Engineer: The target is an anti-sigma factor antagonist from Actinomycetota, or possibly one domain of it: MEIEVEEKEGYHVVAPVGELDVYTIPLFRKVVLKLEGERARDLILDLTRVTFIDSSGLGSLIETYQKVKAVDGELAYVIDNPRVLKILSLVNLDKVFRVFSNLGQALQDVGVTGGYVDEEFFSDLT

The starting design is a 75-residue minibinder: PMSESELKRKLLKLIIQANKLIQKAKDKGAPKEEIEDFKKALDEVIKEDDPDDEILQEFIDFVEELIEKIEDLLN

Folding the sequences together gives this model.
Amino acid sequence: MEIEVEEKEGYHVVAPVGELDVYTIPLFRKVVLKLEGERARDLILDLTRVTFIDSSGLGSLIETYQKVKAVDGELAYVIDNPRVLKILSLVNLDKVFRVFSNLGQALQDVGVTGGYVDEEFFSDLT
Amino acid sequence: PMSESELKRKLLKLIIQANKLIQKAKDKGAPKEEIEDFKKALDEVIKEDDPDDEILQEFIDFVEELIEKIEDLLN
């Protein structure tokens, strides 16, 4: 798994390539922790090059969300793969996460609208 | 009588719990094949396309049983 990190318009764009699963999560988690240590608050997770997510991958997306919100940051997800969207919809995360179909749209709309997020949804997941 | 949204949230909570327990079993040196079997069983749940409430409840029951099996292994 490769993870590309780029800073664009005040956001850190984190783009994993390949499968997000139990074997690759440690690398993904390390990247998020590094950004947290650098006090990066506003993230975009570009999942357009993610081909598969298992149950642990799903957990890592939630963990990242909780970390960003703990510091009052903004988090958006870029997802155009129907398989990934289907997994999110199984547990209503597609209705909770700020999801955009492409990076350009995410950069434009996250900066302008500021998302509302249902923090009660996540309050007892851990 | 749980709504679809409440069922999905409960299922998500159980999936997160199961993943944490699988990792704990792996850290304690549980047999590699049992770890892989637990992961495969859990991942079958997330493959279902648009389950109705009855299927969601079946998944909840299944993951609860899986959690019990993992906890028994840890004890």
């Amino acid at each position: 798994m490769e993870i590309e990190v780029e800073e664009k318009e005040g956001y850190h764009v984190v783009a994993p390539v390949g499968e997000l699963d139990v074997y690759t999560i440690p690398l993904f988690r390390k990247v998020v922790l590094k950004l947290e240590g650098e006090r990066a608050r506003d993230l975009i997770l570009d999942l357009t090059r993610v081909t598969f997510i298992d149950s642990s991958g799903l957990g890592s997306l939630i963990e990242t969300y909780q970390k960003v919100k703990a510091v009052d940051g903004e988090l958006a997800y870029v997802i155009d793969n129907p398989r990934v969207l289907k997994i999110l919809s199984l547990v209503n995360l597609d209705k909770v996460f700020r999801v955009f179909s492409n990076l350009g749209q995410a950069l434009q709309d996250v900066g302008v609208t500021g998302g509302y997020v249902d923090e009660e949804f996540f309050s007892d997941l851990t | 009588p749980m709504s679809e949204s409440e069922l999905k949230r409960k299922l998500l909570k159980l999936i997160i719990q199961a993943n944490k327990l699988i990792q704990k079993a792996k850290d304690k040196g549980a047999p590699k094949e049992e770890i892989e079997d637990f992961k495969k069983a859990l991942d079958e749940v997330i493959k279902e396309d648009d389950p109705d409430d009855e299927i969601l409840q079946e998944f909840i029951d299944f993951v609860e049983e899986l959690i019990e099996k993992i906890e028994d292994l840890l004890n």

How does it sit?

Analyst: All structures and outcomes here come from computer prediction, and no experiment confirms them. The binder's first helix sets L12 among target I62, V91, L93, F121 and L125, with K8 and R9 making polar contacts nearby. On its second helix, D43 hydrogen-bonds to target S55 and I46 meets target I87 and L90. The best design so far is the template for each edit.

Engineer: Are L42I and L56M likely to harm binding?

Analyst: No, they are likely neutral, so the template stays. Either side chain at 42 rests against target S55, and either at 56 only grazes target L90. These hydrophobic swaps preserve both roles.

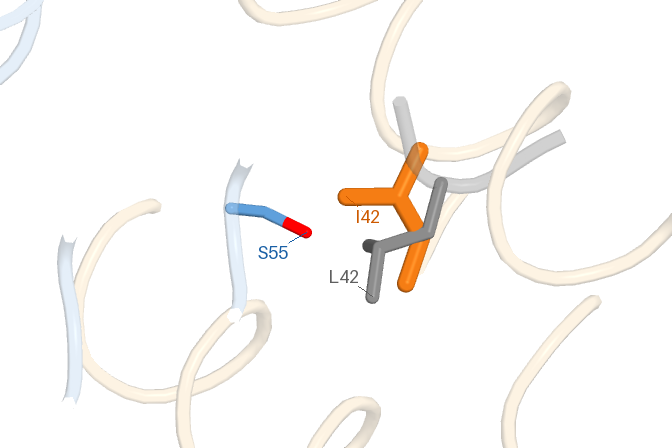
L42I beside target S55, with the old side chain gray, the new one orange and target residues blue. Each close-up shows one of several predicted models, with close polar atoms joined by dashes; a bond that most other predictions lack is treated as absent in the text.

Engineer: How is predicted binding affected by R9M with I46G?

Analyst: Negatively, and the template stays. The design cannot be placed reliably. Methionine cannot make R9's salt bridge to target D124, and glycine removes the side chain meeting target I87 and L90. Either loss could matter.

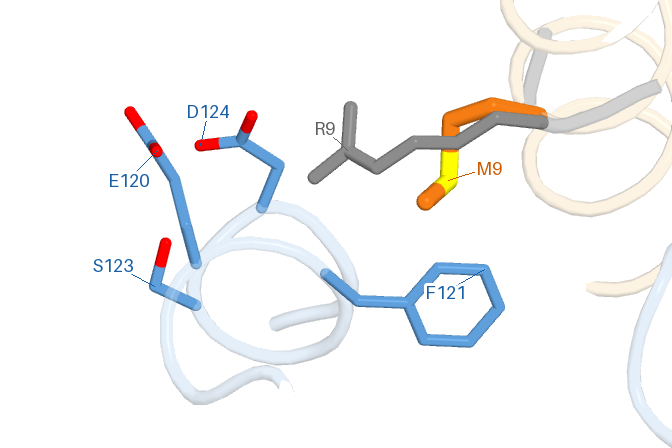
R9M with target E120, F121 and D124.

Engineer: Would L12I with K13E make a stronger or weaker candidate?

Analyst: Weaker, it seems, with an uncertain pose, so both are dropped. Isoleucine branches closer to the backbone and may fit L12's pocket poorly, while E13 puts negative charge near target D124. Their effects can't be separated.

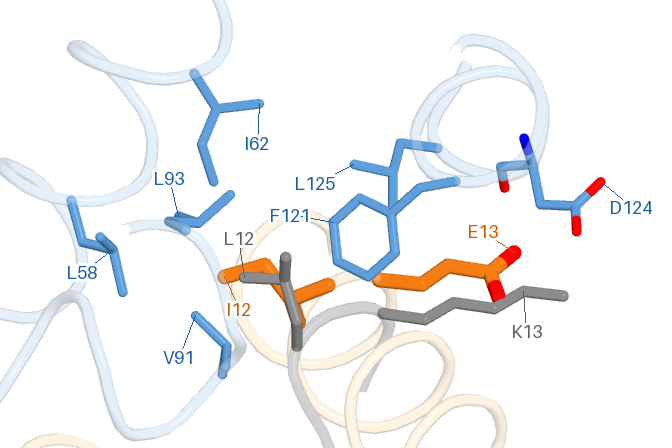
L12I and K13E with target I62, V91, F121 and D124.

Engineer: Would you expect K47D to help engage the target?

Analyst: No, predicted engagement seems unaffected, and K47 stays. The lysine has no lasting contact, whereas aspartate forms a salt bridge with target R83 and a backbone hydrogen bond to target K86. Perhaps these barely outcompete water.

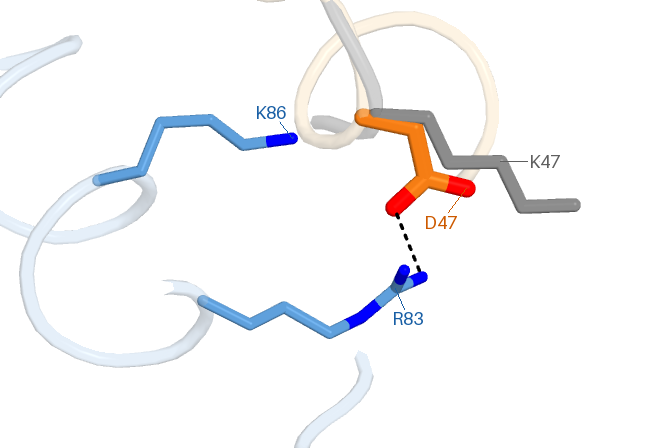
K47D with target R83 and K86.

Engineer: Briefly, how do I16L and K39R change binding?

Analyst: They boost predicted binding, and this becomes the template. L16 keeps the contact with target L125 and also reaches target I62. R39 still lies against target V22, adding hydrogen bonds to target S55 and S56 through its guanidinium. Binder K13 also pairs with target D124. Either edit could be responsible.

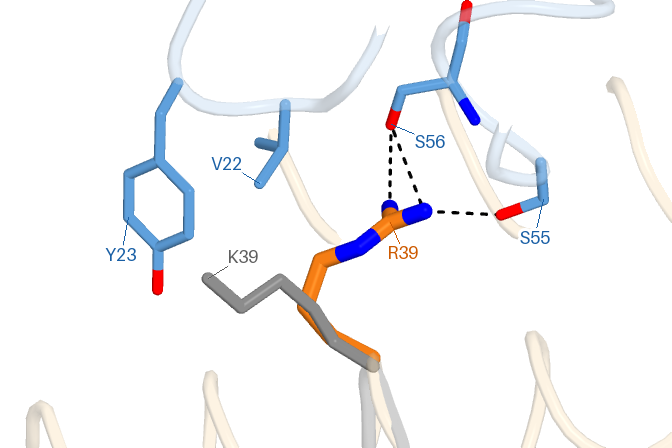
K39R with target V22, S55 and S56.

Engineer: Are K8F and L12F likely to be harmful?

Analyst: Yes, likely very harmful, and neither is kept. No dependable pose emerges. Phenylalanine cannot reproduce K8's hydrogen bond to the backbone of target S89, and a rigid ring at 12 may crowd the pocket.

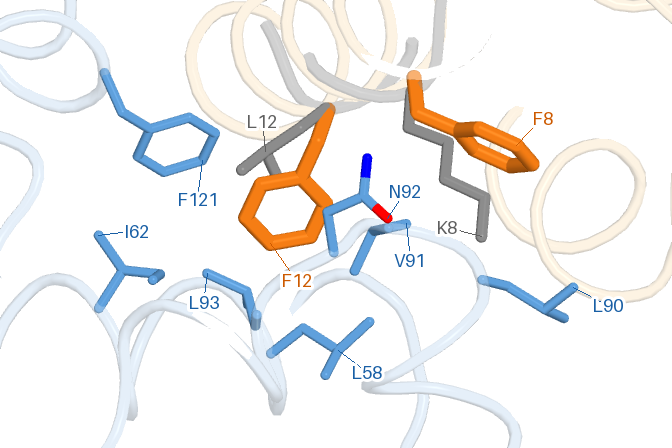
K8F and L12F with target I62, L90, V91 and F121.

Engineer: What do R9K and L12A do to predicted binding?

Analyst: They weaken it, so the template holds. K9 still touches target F121 but loses arginine's backbone hydrogen bonds and its salt bridge to target D124. A12 reaches only target V91 and F121, probably leaving the pocket underfilled. Binder N19 also loses target S55.

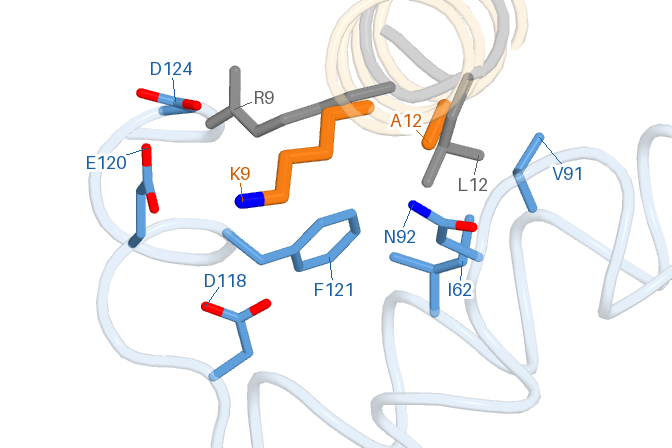
R9K and L12A with target V91, F121 and D124.

Engineer: Is the L11F, N19F design a stronger or weaker candidate?

Analyst: Much weaker, it seems, and it is discarded. Its placement is unreliable. In the template, L11 leans on target L90 and N19 hydrogen-bonds to target S55. Either site may lack room for a ring.

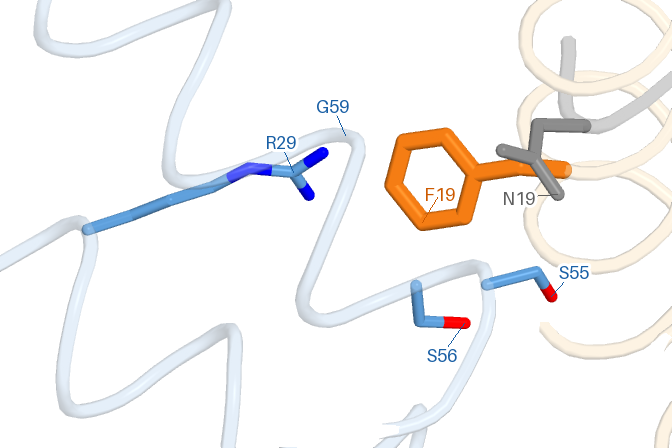
N19F with target S55, S56 and G59.

Engineer: Should I46L help the binder engage?

Analyst: Yes, it should help, and it enters the template. The side chain stays against target D54 and S55 but trades target L90 for I87. Leucine's shape presumably suits this spot better, even though binder K13 loses its salt bridge.

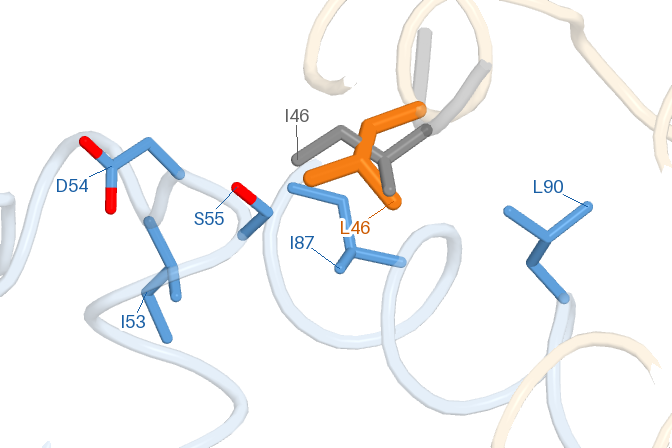
I46L with target D54, S55, I87 and L90.

Engineer: What do K8E and R9M do?

Analyst: They sharply erode predicted binding and are left out. The pose is in doubt. Both positions lose positive, hydrogen-bonding side chains, which had reached the backbones of target S89 and F121 and, from position 9, the acidic target D124.

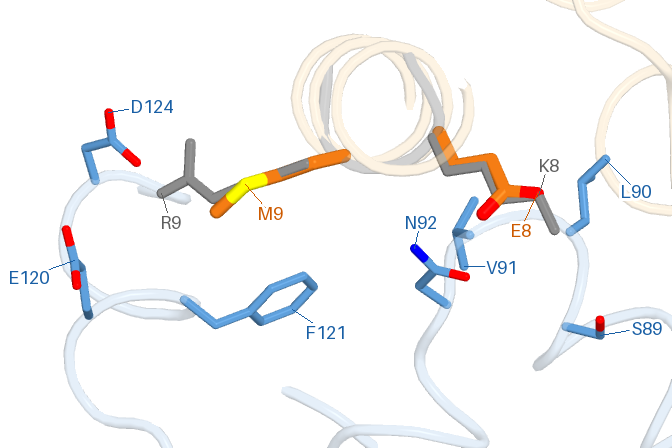
K8E and R9M, laid onto the template's pose, with target S89, F121 and D124.

Engineer: Is L42M with L56K likely to hurt?

Analyst: Yes, it likely does, so the template stands. M42 still meets target S55, while K56 loses leucine's faint contact with target L90. Hydrogen bonds from binder S5 to target N92 and binder D43 to target S55 disappear, suggesting a shift in how the helices sit.

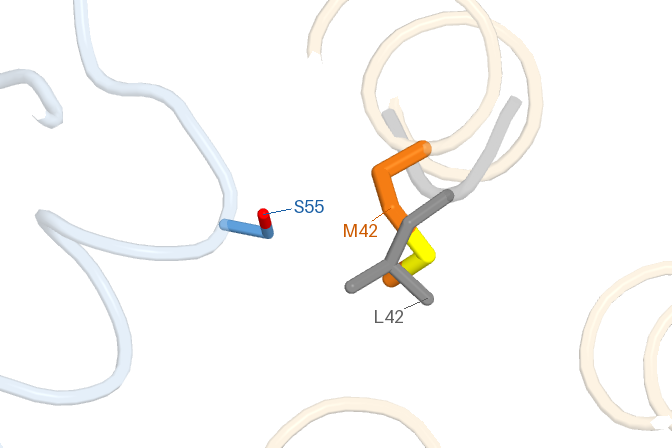
L42M beside target S55.

Engineer: How is predicted binding affected by N19A with D43N?

Analyst: It isn't, really, and neither is carried forward. A19 gives up asparagine's hydrogen bonds to target S55. N43 keeps aspartate's bonds to that serine and removes a negative charge near target D54. The effects may cancel, or both may be small.

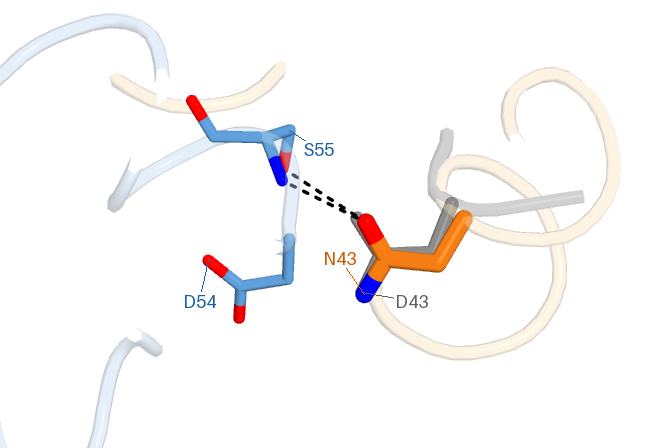
D43N with target D54 and S55.

Engineer: Would S5D with R9H be a stronger or weaker candidate?

Analyst: Stronger, it seems, making it the new template. D5 keeps the hydrogen bond to target N92 and adds a salt bridge to target K95. H9 exchanges arginine's salt bridge for a hydrogen bond to target D124, its ring lying against target F121 and L125. Binder K13 regains its salt bridge to target D124. Neither edit can take sole credit.

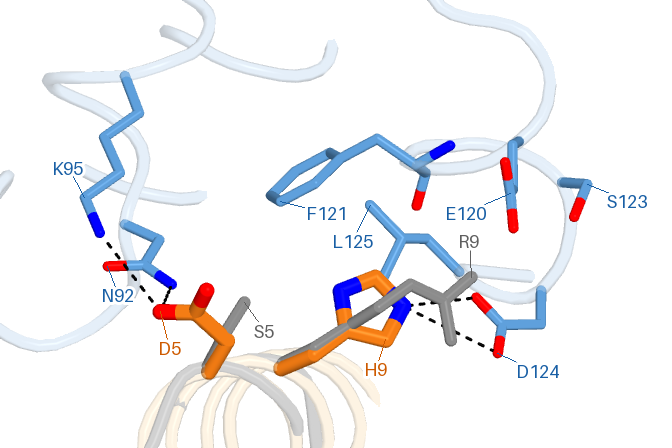
S5D and R9H with target N92, K95, F121 and D124.

Engineer: Would you expect D49N to aid engagement?

Analyst: No, it looks unaffected in the prediction, so D49 remains. Asparagine loses the salt bridge to target K86 and only brushes that residue, which suggests this loop's charge pair contributes little.

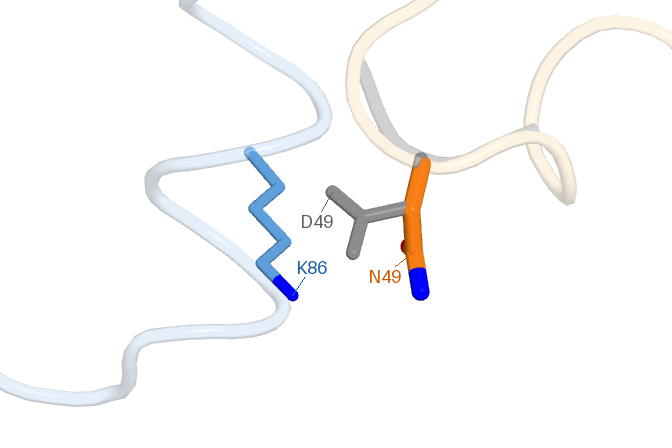
D49N beside target K86.

Engineer: How, in brief, do L11Y and R39V change binding?

Analyst: They erode it severely in the prediction and are rejected. Y11 still touches target L90 and V39 still touches target V22, though binder L46 loses target D54. These contacts don't explain so large a drop.

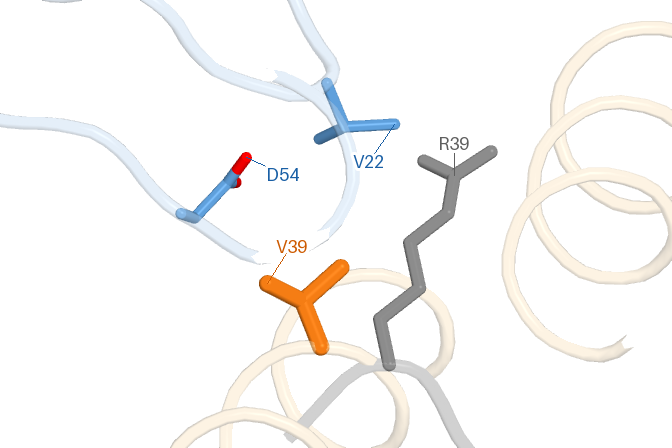
R39V with target V22 and D54.

Engineer: Is L12W likely to be harmful?

Analyst: Yes, likely severely, so L12 stays. Tryptophan reaches target V96 and F122 but loses target L125, and binder H9 and K13 lose their polar bonds to target D124. The bulky ring probably disturbs the fit around the pocket.

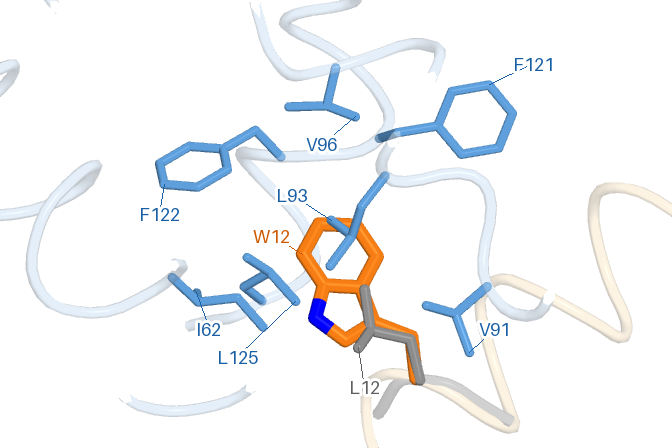
L12W with target I62, V96, F122 and L125.

Engineer: How does predicted binding respond to K32R with D52S?

Analyst: It hardly does, and the template is unchanged. Neither position holds a consistent contact with the target before or after.

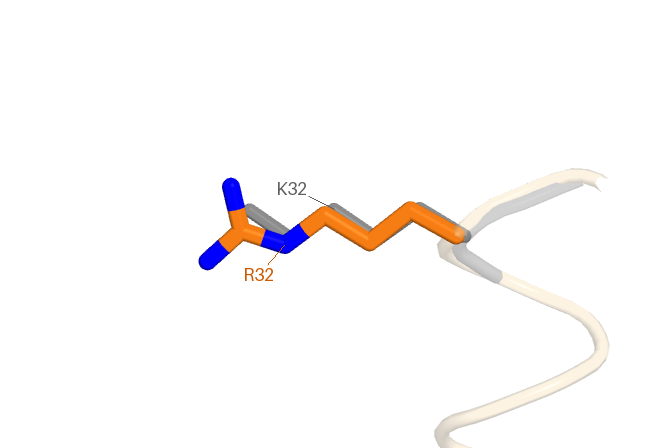
K32R, with no target residue close enough to draw.

Engineer: Does N19A with Q23E make a stronger or weaker candidate?

Analyst: Stronger, it seems, and both join the template. Q23 has no lasting contact, but E23 lies against target V22 and forms a salt bridge with target R29. A19 touches target S55 without hydrogen bonding. Binder K26 and E36 gain contacts with target Y23, while binder D43 loses its bonds to target S55 and no longer sits by the like-charged target D54. The new salt bridge is a plausible cause, but Q23E never appears alone.

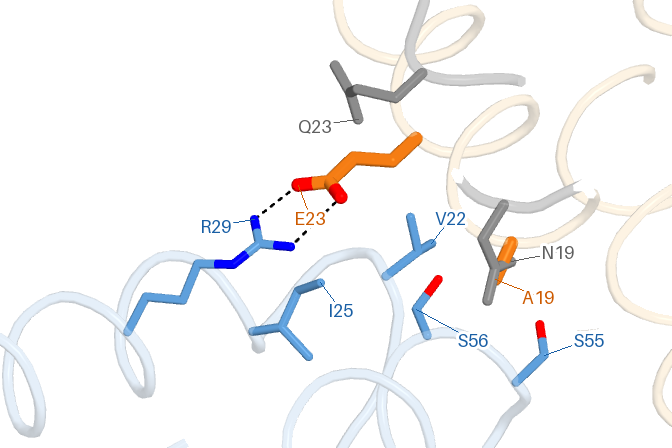
N19A and Q23E with target V22, R29 and S55.

Engineer: Which design is best overall?

Analyst: That last one, carrying S5D, R9H, I16L, N19A, Q23E, K39R and I46L. It is predicted to bind far better than the start, with a confidently modelled interface: PMSEDELKHKLLKLILQAAKLIEKAKDKGAPKEEIEDFRKALDEVLKEDDPDDEILQEFIDFVEELIEKIEDLLN

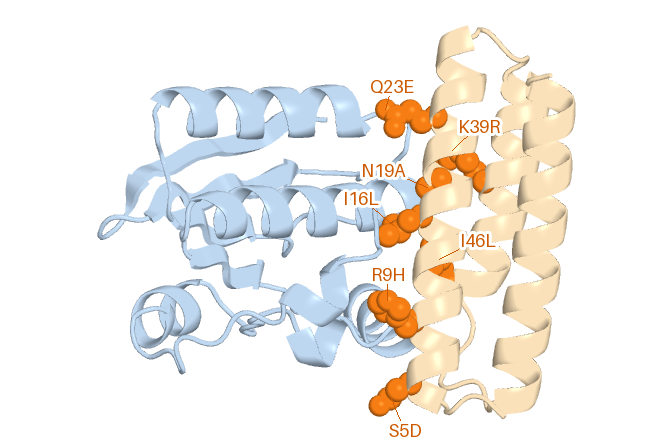
The final complex, with the target pale blue, the binder pale orange and the changed side chains as orange spheres.

Engineer: What does this target want from a binder?

Analyst: The predictions favor well-fitted leucines: L12 in the pocket around target I62, V91 and F121, L16 beside it, L11 on target L90 and L46 against target I87.

Around these, they favor complementary polar groups. D5 pairs with target K95, K8 bonds to the backbone of target S89, and H9 and K13 engage target D124. Further along, E23 pairs with target R29, and R39 ends up pairing with target D21 and D54. Alanine suffices at 19. Salt bridges at 47 and 49 make little difference.

They argue against replacing L12, above all with tryptophan. Designs with aromatics at 8, 11 or 19, methionine at 9, glutamate at 8 or 13, glycine at 46 or valine at 39 also fare poorly, though those edits come in pairs, so individual blame is uncertain.